Designing a minibinder against Rhodococcus flavodoxin

A phenylalanine on the C-terminal helix of Rhodococcus flavodoxin stands out at this site, with acidic side chains on either side and a strand running nearby. An 85-residue minibinder was varied against this surface. All structures and binding outcomes here come from prediction, and none was measured experimentally.

Target sequence: MTVLVVAGSNRGVTHQVAEVIAESLGRRDIEVTLGEVGDLDRVVEFEAVIIGSGAESGKWPAEAGELCRRYADALTQQQVWLFSAPVEENSAIRGEVEVPELLAALAARDHKYFPSPDPDEVMAWTSFIADELEGNS

Starting binder: MRTLTVRDLERLGLSLERIVKARERDSGSFIRVGNFLYQAGQPLSPHPFILRAYDKETGKSYRFRVELSPEEAEAYERLRERFRQ

Predicted complex (target, then binder):
Amino acid sequence: MTVLVVAGSNRGVTHQVAEVIAESLGRRDIEVTLGEVGDLDRVVEFEAVIIGSGAESGKWPAEAGELCRRYADALTQQQVWLFSAPVEENSAIRGEVEVPELLAALAARDHKYFPSPDPDEVMAWTSFIADELEGNS
Amino acid sequence: MRTLTVRDLERLGLSLERIVKARERDSGSFIRVGNFLYQAGQPLSPHPFILRAYDKETGKSYRFRVELSPEEAEAYERLRERFRQ
């Protein structure tokens, strides 16, 4: 079982959430790559993909949405989860793509927004993902 | 999968109202009771529906199917209407 975890930034809150997700999956003996955007070229090598982005008012930046659409054909063949984190104060980042539209486009299984983020909530959400990947009902 | 009744939810410190409020006001909101995080806002069928729980102390998670009586299902739908506004 191999999982790719990608955040839209190599730093900041979104990346911190991605790190907690990857660590939590690893504790379940799930093989995880905490990757970069370029690793989406290899999406078919993974059984599941978890993609995170900063979000403003329930919307992802245009660049993140464009990326998801670019790889949508490959992503819809995999199990996909999405997560959002707050954009930094005074950020020029503007949300442009509605998360529900991305969920539909990618046939994603779930989306979760982490407002603080709270590590316990990230670990809980990740545990639910791990249960689905392991086939636990 | 273990099946819960509304009475079982009450024993856990939950209620149909808390679950529906969390689902309708903030889809995917966690409800905190002691060391447990419960996921409200399940996108599945409203009756029965899936409740997920995470124990912060052990790191274990659980899935429950929540069955509603016909009267409870009507109450659930009234709550949904109330909180969707």

That phenylalanine is target Phe128. In the starting model, binder Phe30, Arg52, Tyr54 and Ser61 surrounded it, while binder Arg32 and Arg52 paired with carboxylates toward opposite ends of the helix. Substitutions always refer to the binder. Each mutant was made from, and compared with, the template, meaning the best design so far, initially the starting binder.

1. R52F+Y54I+R63Y sharply reduced predicted binding. In the template's third strand, Arg52 had formed a salt bridge with target Glu132, and Tyr54 had lain across target Met123, Ala124, Ser127 and Phe128. Losing both the charge and that broad ring plausibly hurt, as might replacing Arg63 beside target Ser137, but the mutant could not be placed reliably.

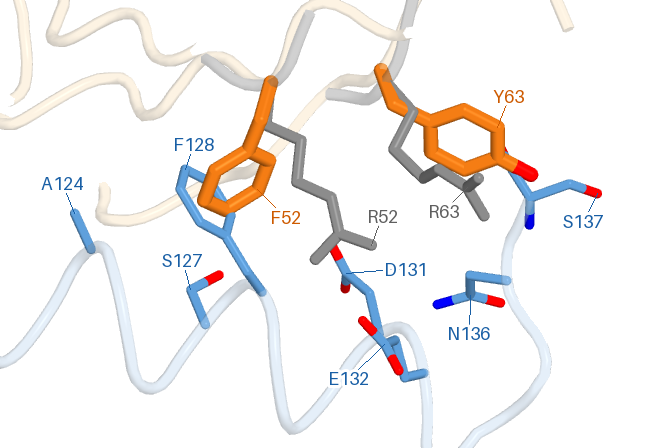
R63Y and R52F laid onto the template's pose near target Phe128, Glu132 and Ser137, with old side chains gray, new ones orange and target residues blue. Only one of the repeated predictions is pictured each time, with dashes for its possible hydrogen bonds; the text follows the consensus of the predictions, so the two can differ.

2. With F30P+K56A+S61N, the modelled interaction became much weaker, and no dependable complex emerged. Binder Phe30 had covered target Lys112, Glu121, Ala124 and Phe128, Lys56 had rested on target Asp120, and Ser61 had hydrogen-bonded to target Ser127 and Asp131. Proline, short and rigid, would be a poor replacement for the phenyl ring, though its share of the loss is unknown.

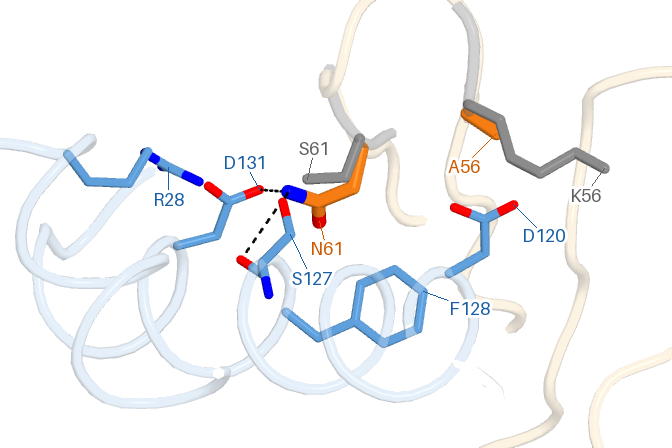
S61N and K56A near target Asp120, Ser127, Phe128 and Asp131.

3. S27G+F30M+K56V improved predicted binding and became the template. Binder Met30 kept the phenylalanine's partners and also reached target Trp125, perhaps because a flexible chain fits there more closely. Val56 still lay against target Asp120, and Gly27 brushed the target strand at His111 to Tyr113. Binder Arg32 switched from target Asp118 and Glu121 to Asp120, while Leu37 gained contact with target Ala124. No substitution can be credited alone.

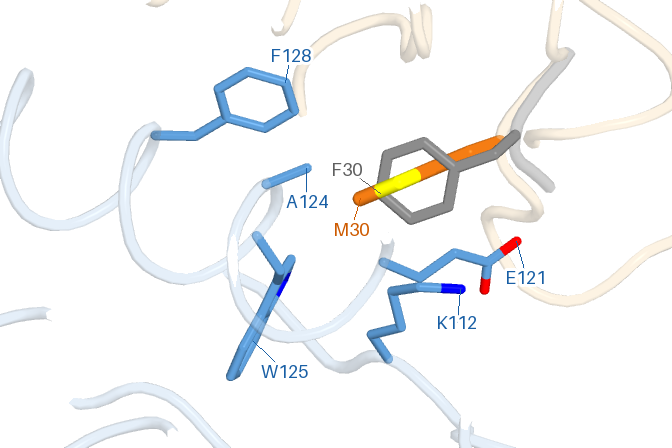
F30M among target Lys112, Glu121, Ala124, Trp125 and Phe128.

4. Predicted binding fell steeply for R32M+Q39V+Y54R. Methionine could not replace binder Arg32's salt bridge to target Asp120, and arginine would put a charge where Tyr54 had covered a largely nonpolar patch. Binder Gln39 had only skimmed the target. With no trustworthy pose, these explanations remained inferences.

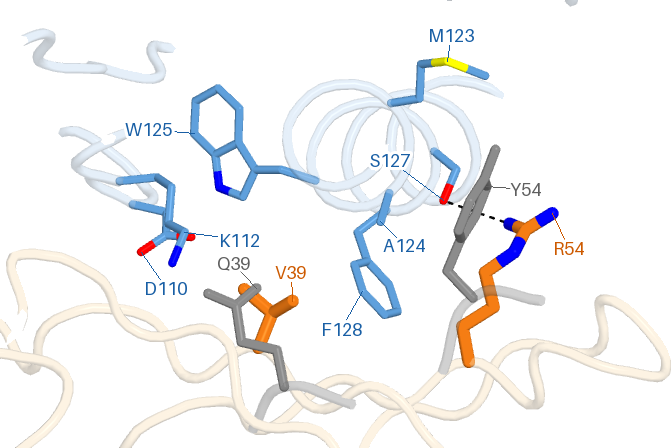
Y54R and Q39V near target Lys112, Met123, Ala124, Ser127 and Phe128.

5. S29A+L37M+Y54E also left the modelled interaction far weaker, without a settled binding geometry. Binder Leu37 had sat against target Asp120, Glu121 and Ala124, whereas Ser29 had scarcely met target Lys112. Glu54 was the likeliest liability, since it traded an aromatic ring for a carboxylate facing an acidic helix.

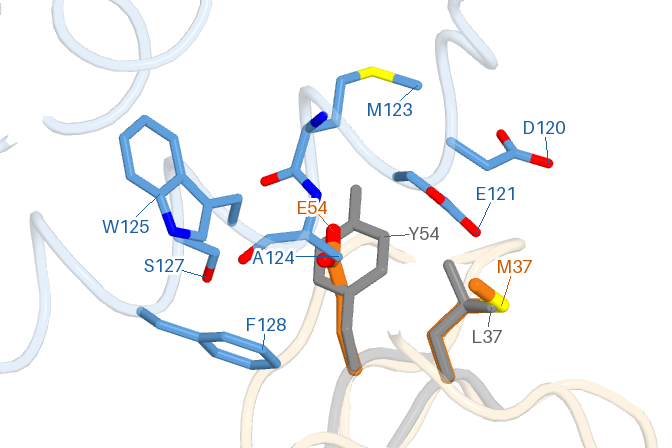
Y54E and L37M laid onto the template's pose beside target Asp120, Glu121, Ala124 and Phe128.

6. S29A+R82Y strengthened the modelled interaction, and both substitutions were carried forward. Binder Ala29 grazed target Lys112 just as serine had, and position 82, in the binder's third helix, made no lasting target contact before or after. These contacts did not explain the gain. Alanine at 29 was evidently tolerable, so it was probably not the problem in the previous mutant.

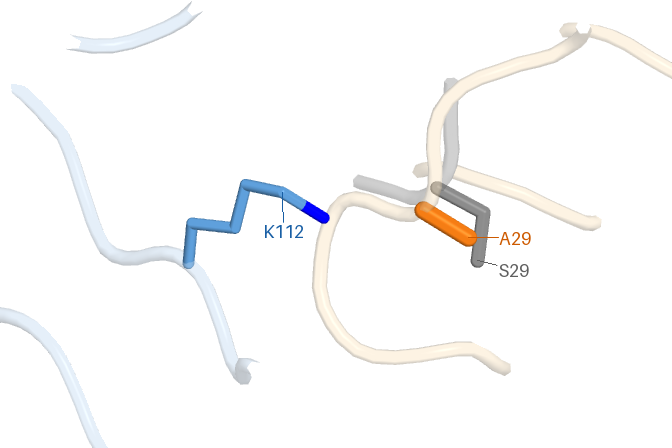
S29A beside target Lys112.

7. For A29Q+S61F+R63T, predicted binding was greatly reduced. Binder Gln29 gained a hydrogen bond to the backbone of target Tyr113, but the template's bond from the Gly28 backbone to target Lys112 disappeared. In the fourth strand, Phe61 lay against target Ser127 and Asp131 without serine's hydrogen bonds, and Thr63 hardly reached Asp131. A new salt bridge from binder Arg52 to Asp131 apparently could not compensate.

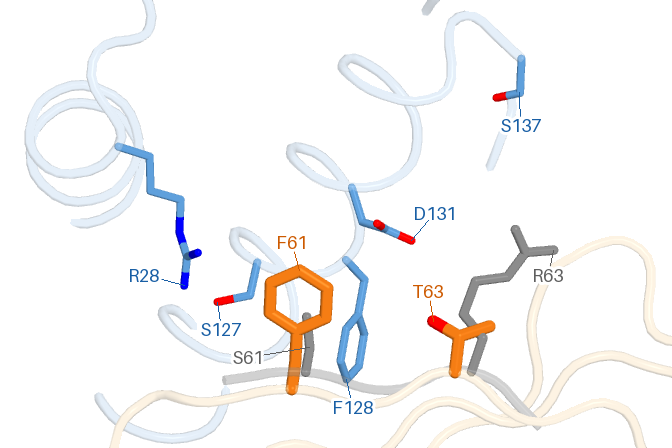
S61F and R63T near target Ser127, Phe128, Asp131 and Ser137.

8. L37N+Q42R+R52L weakened the modelled interaction considerably. Polar Asn37 made only glancing contacts where leucine had fitted against the target helix. Leu52 still touched target Phe128 but gave up the salt bridge to Glu132. Binder Arg42 took over that carboxylate, although it came close to target Arg109, a probable repulsion. The backbone hydrogen bond between binder Gly27 and target Tyr113 was also lost.

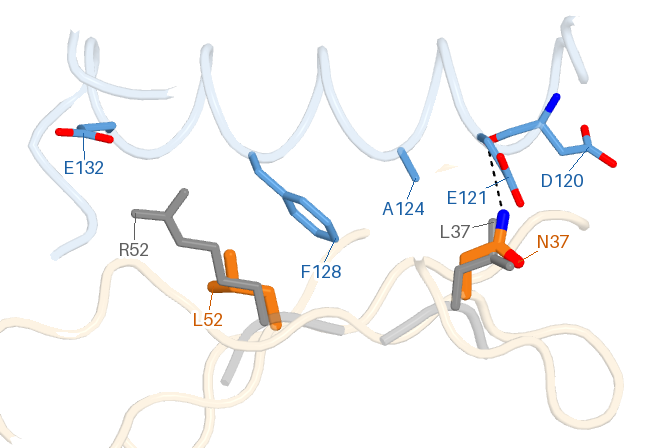
L37N and R52L near target Asp120, Glu121, Ala124, Phe128 and Glu132.

9. A large drop in predicted binding followed M30K+Y54V+R63Y, and the mutant's position on the target was uncertain. Lysine would bring a charge into the space binder Met30 had filled by target Trp125 and Phe128, close to target Lys112. Valine was probably too short to cover Tyr54's patch. Arg63 had made only a marginal contact in this template.

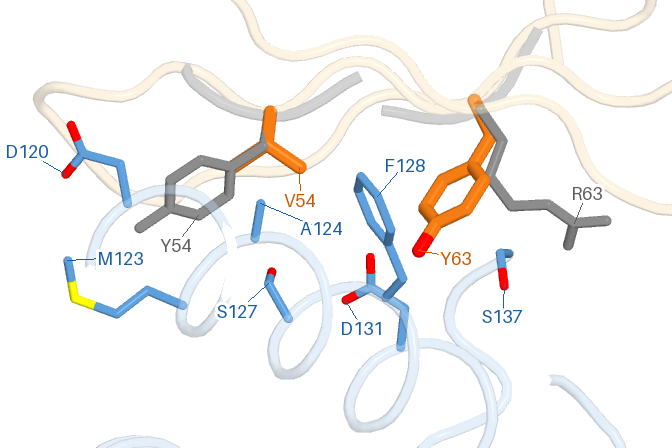
R63Y and Y54V laid onto the template's pose near target Met123, Ala124, Phe128 and Ser137.

10. Y54L+V56K reduced predicted binding. Binder Leu54 retained target Ala124 and Phe128 but lost Met123 and Ser127, and binder Ser61 lost its hydrogen bond to Ser127. Lys56 added a salt bridge with target Asp120, and binder Arg32 added one with Asp118. The extra charge pairs seemed not to repay the reduced coverage of the helix.

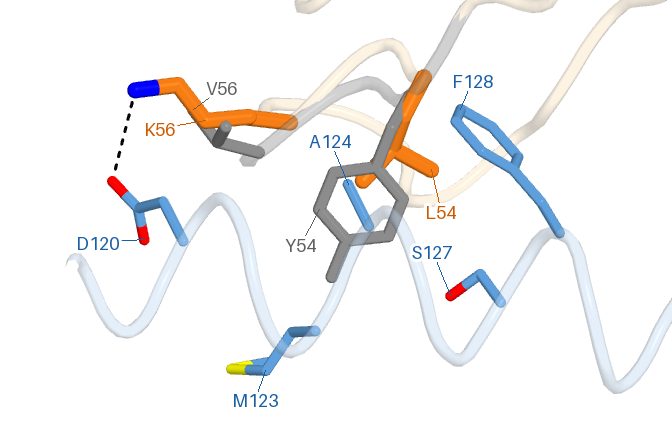
Y54L and V56K beside target Asp120, Met123, Ala124, Ser127 and Phe128.

11. The modelled interaction was far weaker with G27Y+G28W+R32Y, which yielded no convincing complex. The two binder glycines had made backbone hydrogen bonds to target Tyr113 and Lys112, respectively. Adjacent bulky rings may have crowded that loop or changed its shape, while Tyr32 removed the charge that had paired with target Asp120.

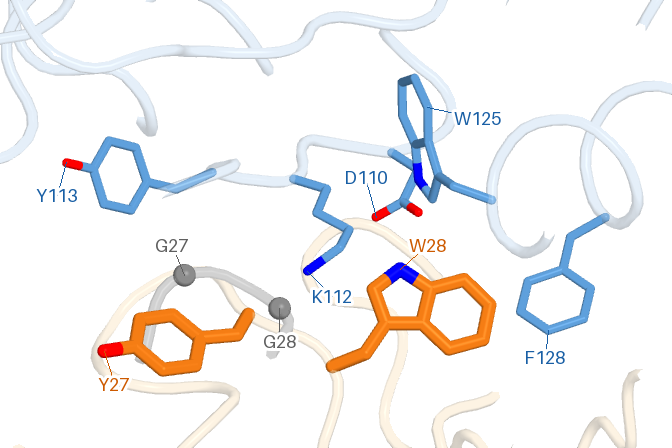
G27Y and G28W laid onto the template's pose near target Asp110, Lys112 and Tyr113.

12. Predicted binding improved with G27E+G59S+E81R, making it the new template. Binder Glu27 preserved the backbone hydrogen bond to target Tyr113 and laid its side chain against that residue, a plausible source of the gain. Ser59, like glycine, only brushed target Ser127, and position 81 stayed off the interface. Binder Arg63 also gained a hydrogen bond to the backbone of target Asn136.

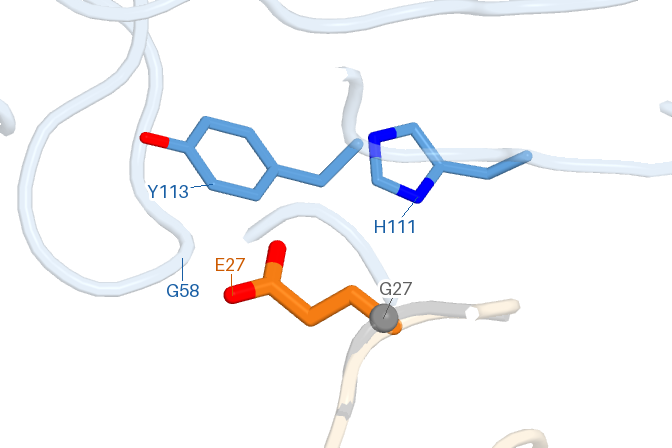
G27E near target Gly58, His111 and Tyr113.

13. R23L+Q42M+R63D cut predicted binding severely. Leu23, in the binder's second helix, lost arginine's salt bridge to target Asp110, and Met42 made no persistent contact. Asp63 replaced hydrogen bonds to the target's C-terminal tail with a probably repulsive approach to target Asp131. Binder Glu27 also let go of target Tyr113, and new contacts from binder Gln39 did not make up the difference.

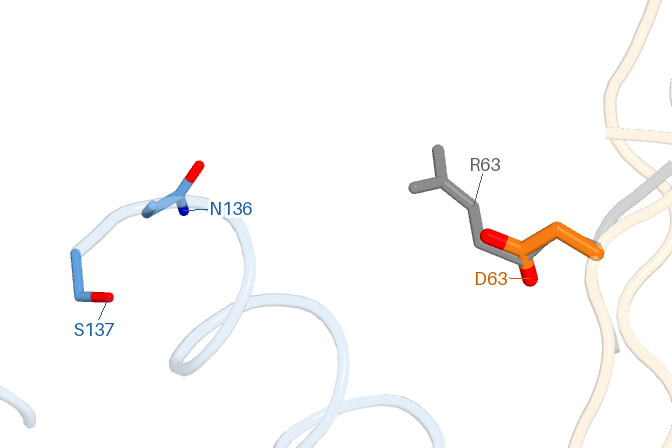
R63D near target Asn136 and Ser137.

14. E27R+Y54E made the modelled interaction much weaker, and no reliable pose was found. The substitutions reversed the charge of the binder residue lying on target Tyr113 and again put a carboxylate over the helix patch. Both mutants carrying Glu54 fared badly, which cast suspicion on it without clearing Arg27.

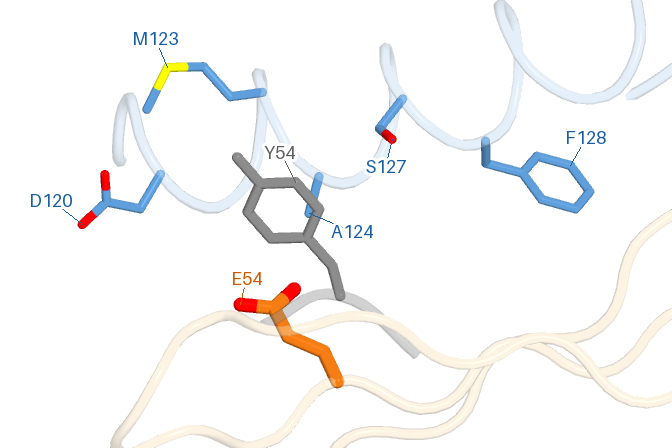
Y54E beside target Met123, Ala124, Ser127 and Phe128.

15. With R52Y+A53E+S61L, predicted binding was reduced. Binder Tyr52 kept target Phe128 and hydrogen-bonded to Asp131, but lost the template's salt bridges to Asp110 and Glu132. Leu61 touched serine's former partners without hydrogen bonding, and Glu53 made no sustained contact. Retained packing and a new salt bridge from binder Arg63 to target Asp131 may have limited the damage.

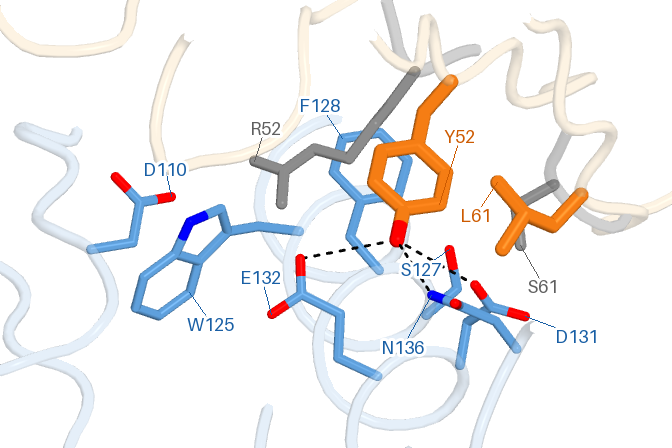
R52Y and S61L near target Asp110, Ser127, Phe128, Asp131 and Glu132.

16. A29E+Y54H+S61A brought a large loss of predicted binding. Binder Glu29 approached the like charge of target Glu121, and the neighboring loop lost its backbone hydrogen bonds to target Lys112 and Tyr113, possibly as a consequence. His54 hydrogen-bonded to target Ser127 but no longer reached Met123, while Ala61 lacked the hydroxyl that had engaged Ser127 and Asp131.

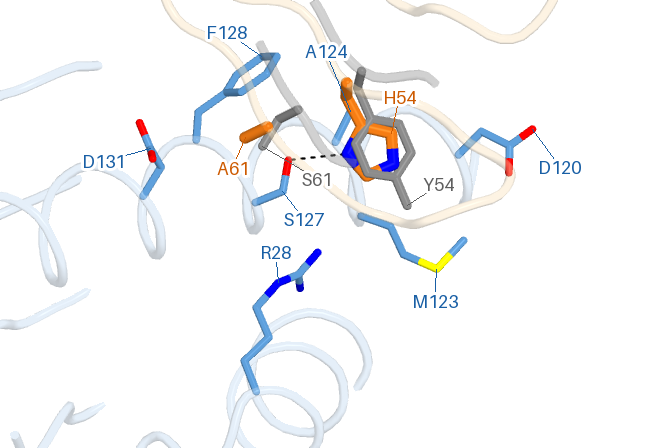
Y54H and S61A near target Met123, Ala124, Ser127, Phe128 and Asp131.

17. Predicted binding was far lower for R32K+L37E+Q39R, whose placement was unresolved. Lys32 preserved the positive charge, but Glu37 would face target Asp120 and Glu121, and Arg39 would lie near target Lys112. Repulsion at either place was a reasonable, unconfirmed explanation.

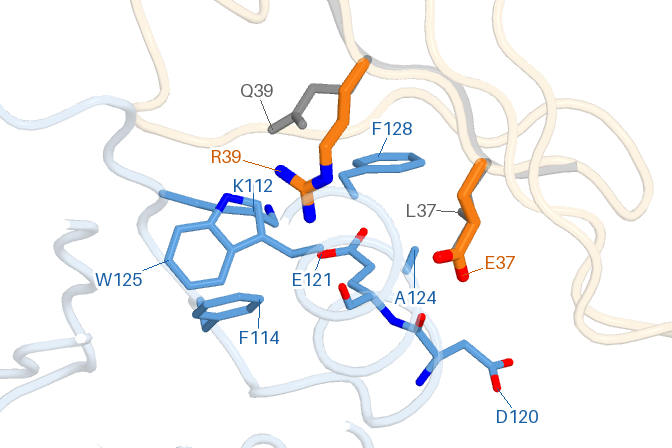
L37E and Q39R laid onto the template's pose near target Lys112, Asp120, Glu121 and Phe128.

18. E27S+A29S+V56K weakened the modelled interaction greatly. Binder Ser27 kept only a faint contact with target Tyr113, losing both the packing and the backbone hydrogen bond, and binder Arg23 parted from target Asp110. Ser29 and Lys56 contacted much the same residues as their predecessors. Since all three were reversions to the starting sequence, the result supported the retained residues as a group.

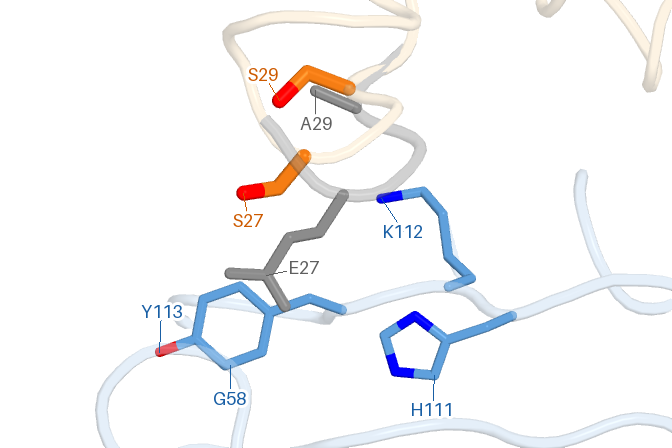
E27S and A29S near target His111, Lys112 and Tyr113.

19. M30I+Q42E strongly reduced predicted binding. Binder Ile30 held on to target Lys112 and Glu121 but missed Ala124, Trp125 and Phe128, suggesting that a shorter, β-branched chain could not reach as far as methionine. Glu42 lost glutamine's light contact with target Arg109 and Asp110. Binder Arg23 and Glu27 also disengaged from the target strand.

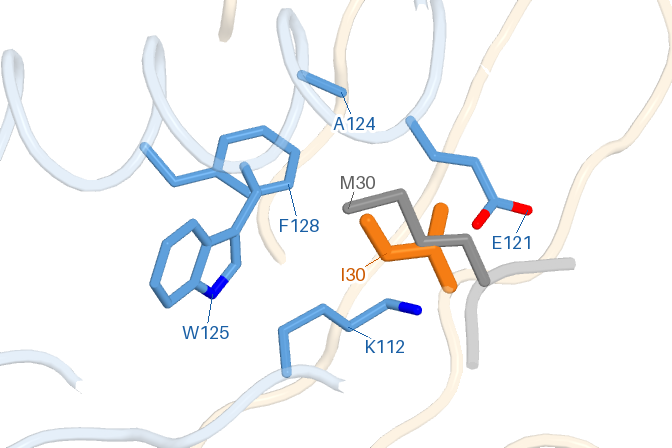
M30I among target Lys112, Glu121, Ala124, Trp125 and Phe128.

The best design was mutant 12, which differed from the start by S27E+S29A+F30M+K56V+G59S+E81R+R82Y. Its predicted binding was greatly improved over the starting binder, and its interface was modelled with confidence.

Final binder: MRTLTVRDLERLGLSLERIVKARERDEGAMIRVGNFLYQAGQPLSPHPFILRAYDVETSKSYRFRVELSPEEAEAYERLRRYFRQ

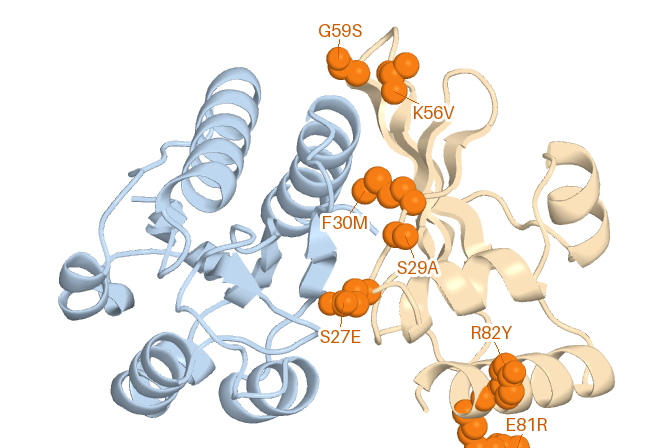
The final complex, with the target pale blue, the binder pale orange and side chains differing from the start as orange spheres.

Because substitutions came in groups, the preferences at single positions remain inferences. The predictions favored broad, uncharged coverage of the target helix around Ala124 and Phe128. On the binder, that meant flexible Met30 reaching to target Trp125, aromatic Tyr54 extending to target Met123, and aliphatic Leu37 and Val56 by target Asp120. Small, polar Ser61 supplied hydrogen bonds to target Ser127 and Asp131.

Around that core, the models favored binder arginines: Arg23 for target Asp110, Arg32 for Asp120, Arg52 for Asp110 and Glu132, and Arg63 for the Asn136 and Ser137 tail. They also favored a binder loop of Glu27, Gly28 and Ala29, with its backbone hydrogen-bonded to target Lys112 and Tyr113.

The changes to avoid, on these predictions, were carboxylates at binder positions 29, 37, 54 and 63, bulky rings at 27 and 28 together, and shorter or charged replacements for Met30 and Tyr54. New salt bridges did not rescue mutants that had given up helix coverage or the loop's hold on the target strand.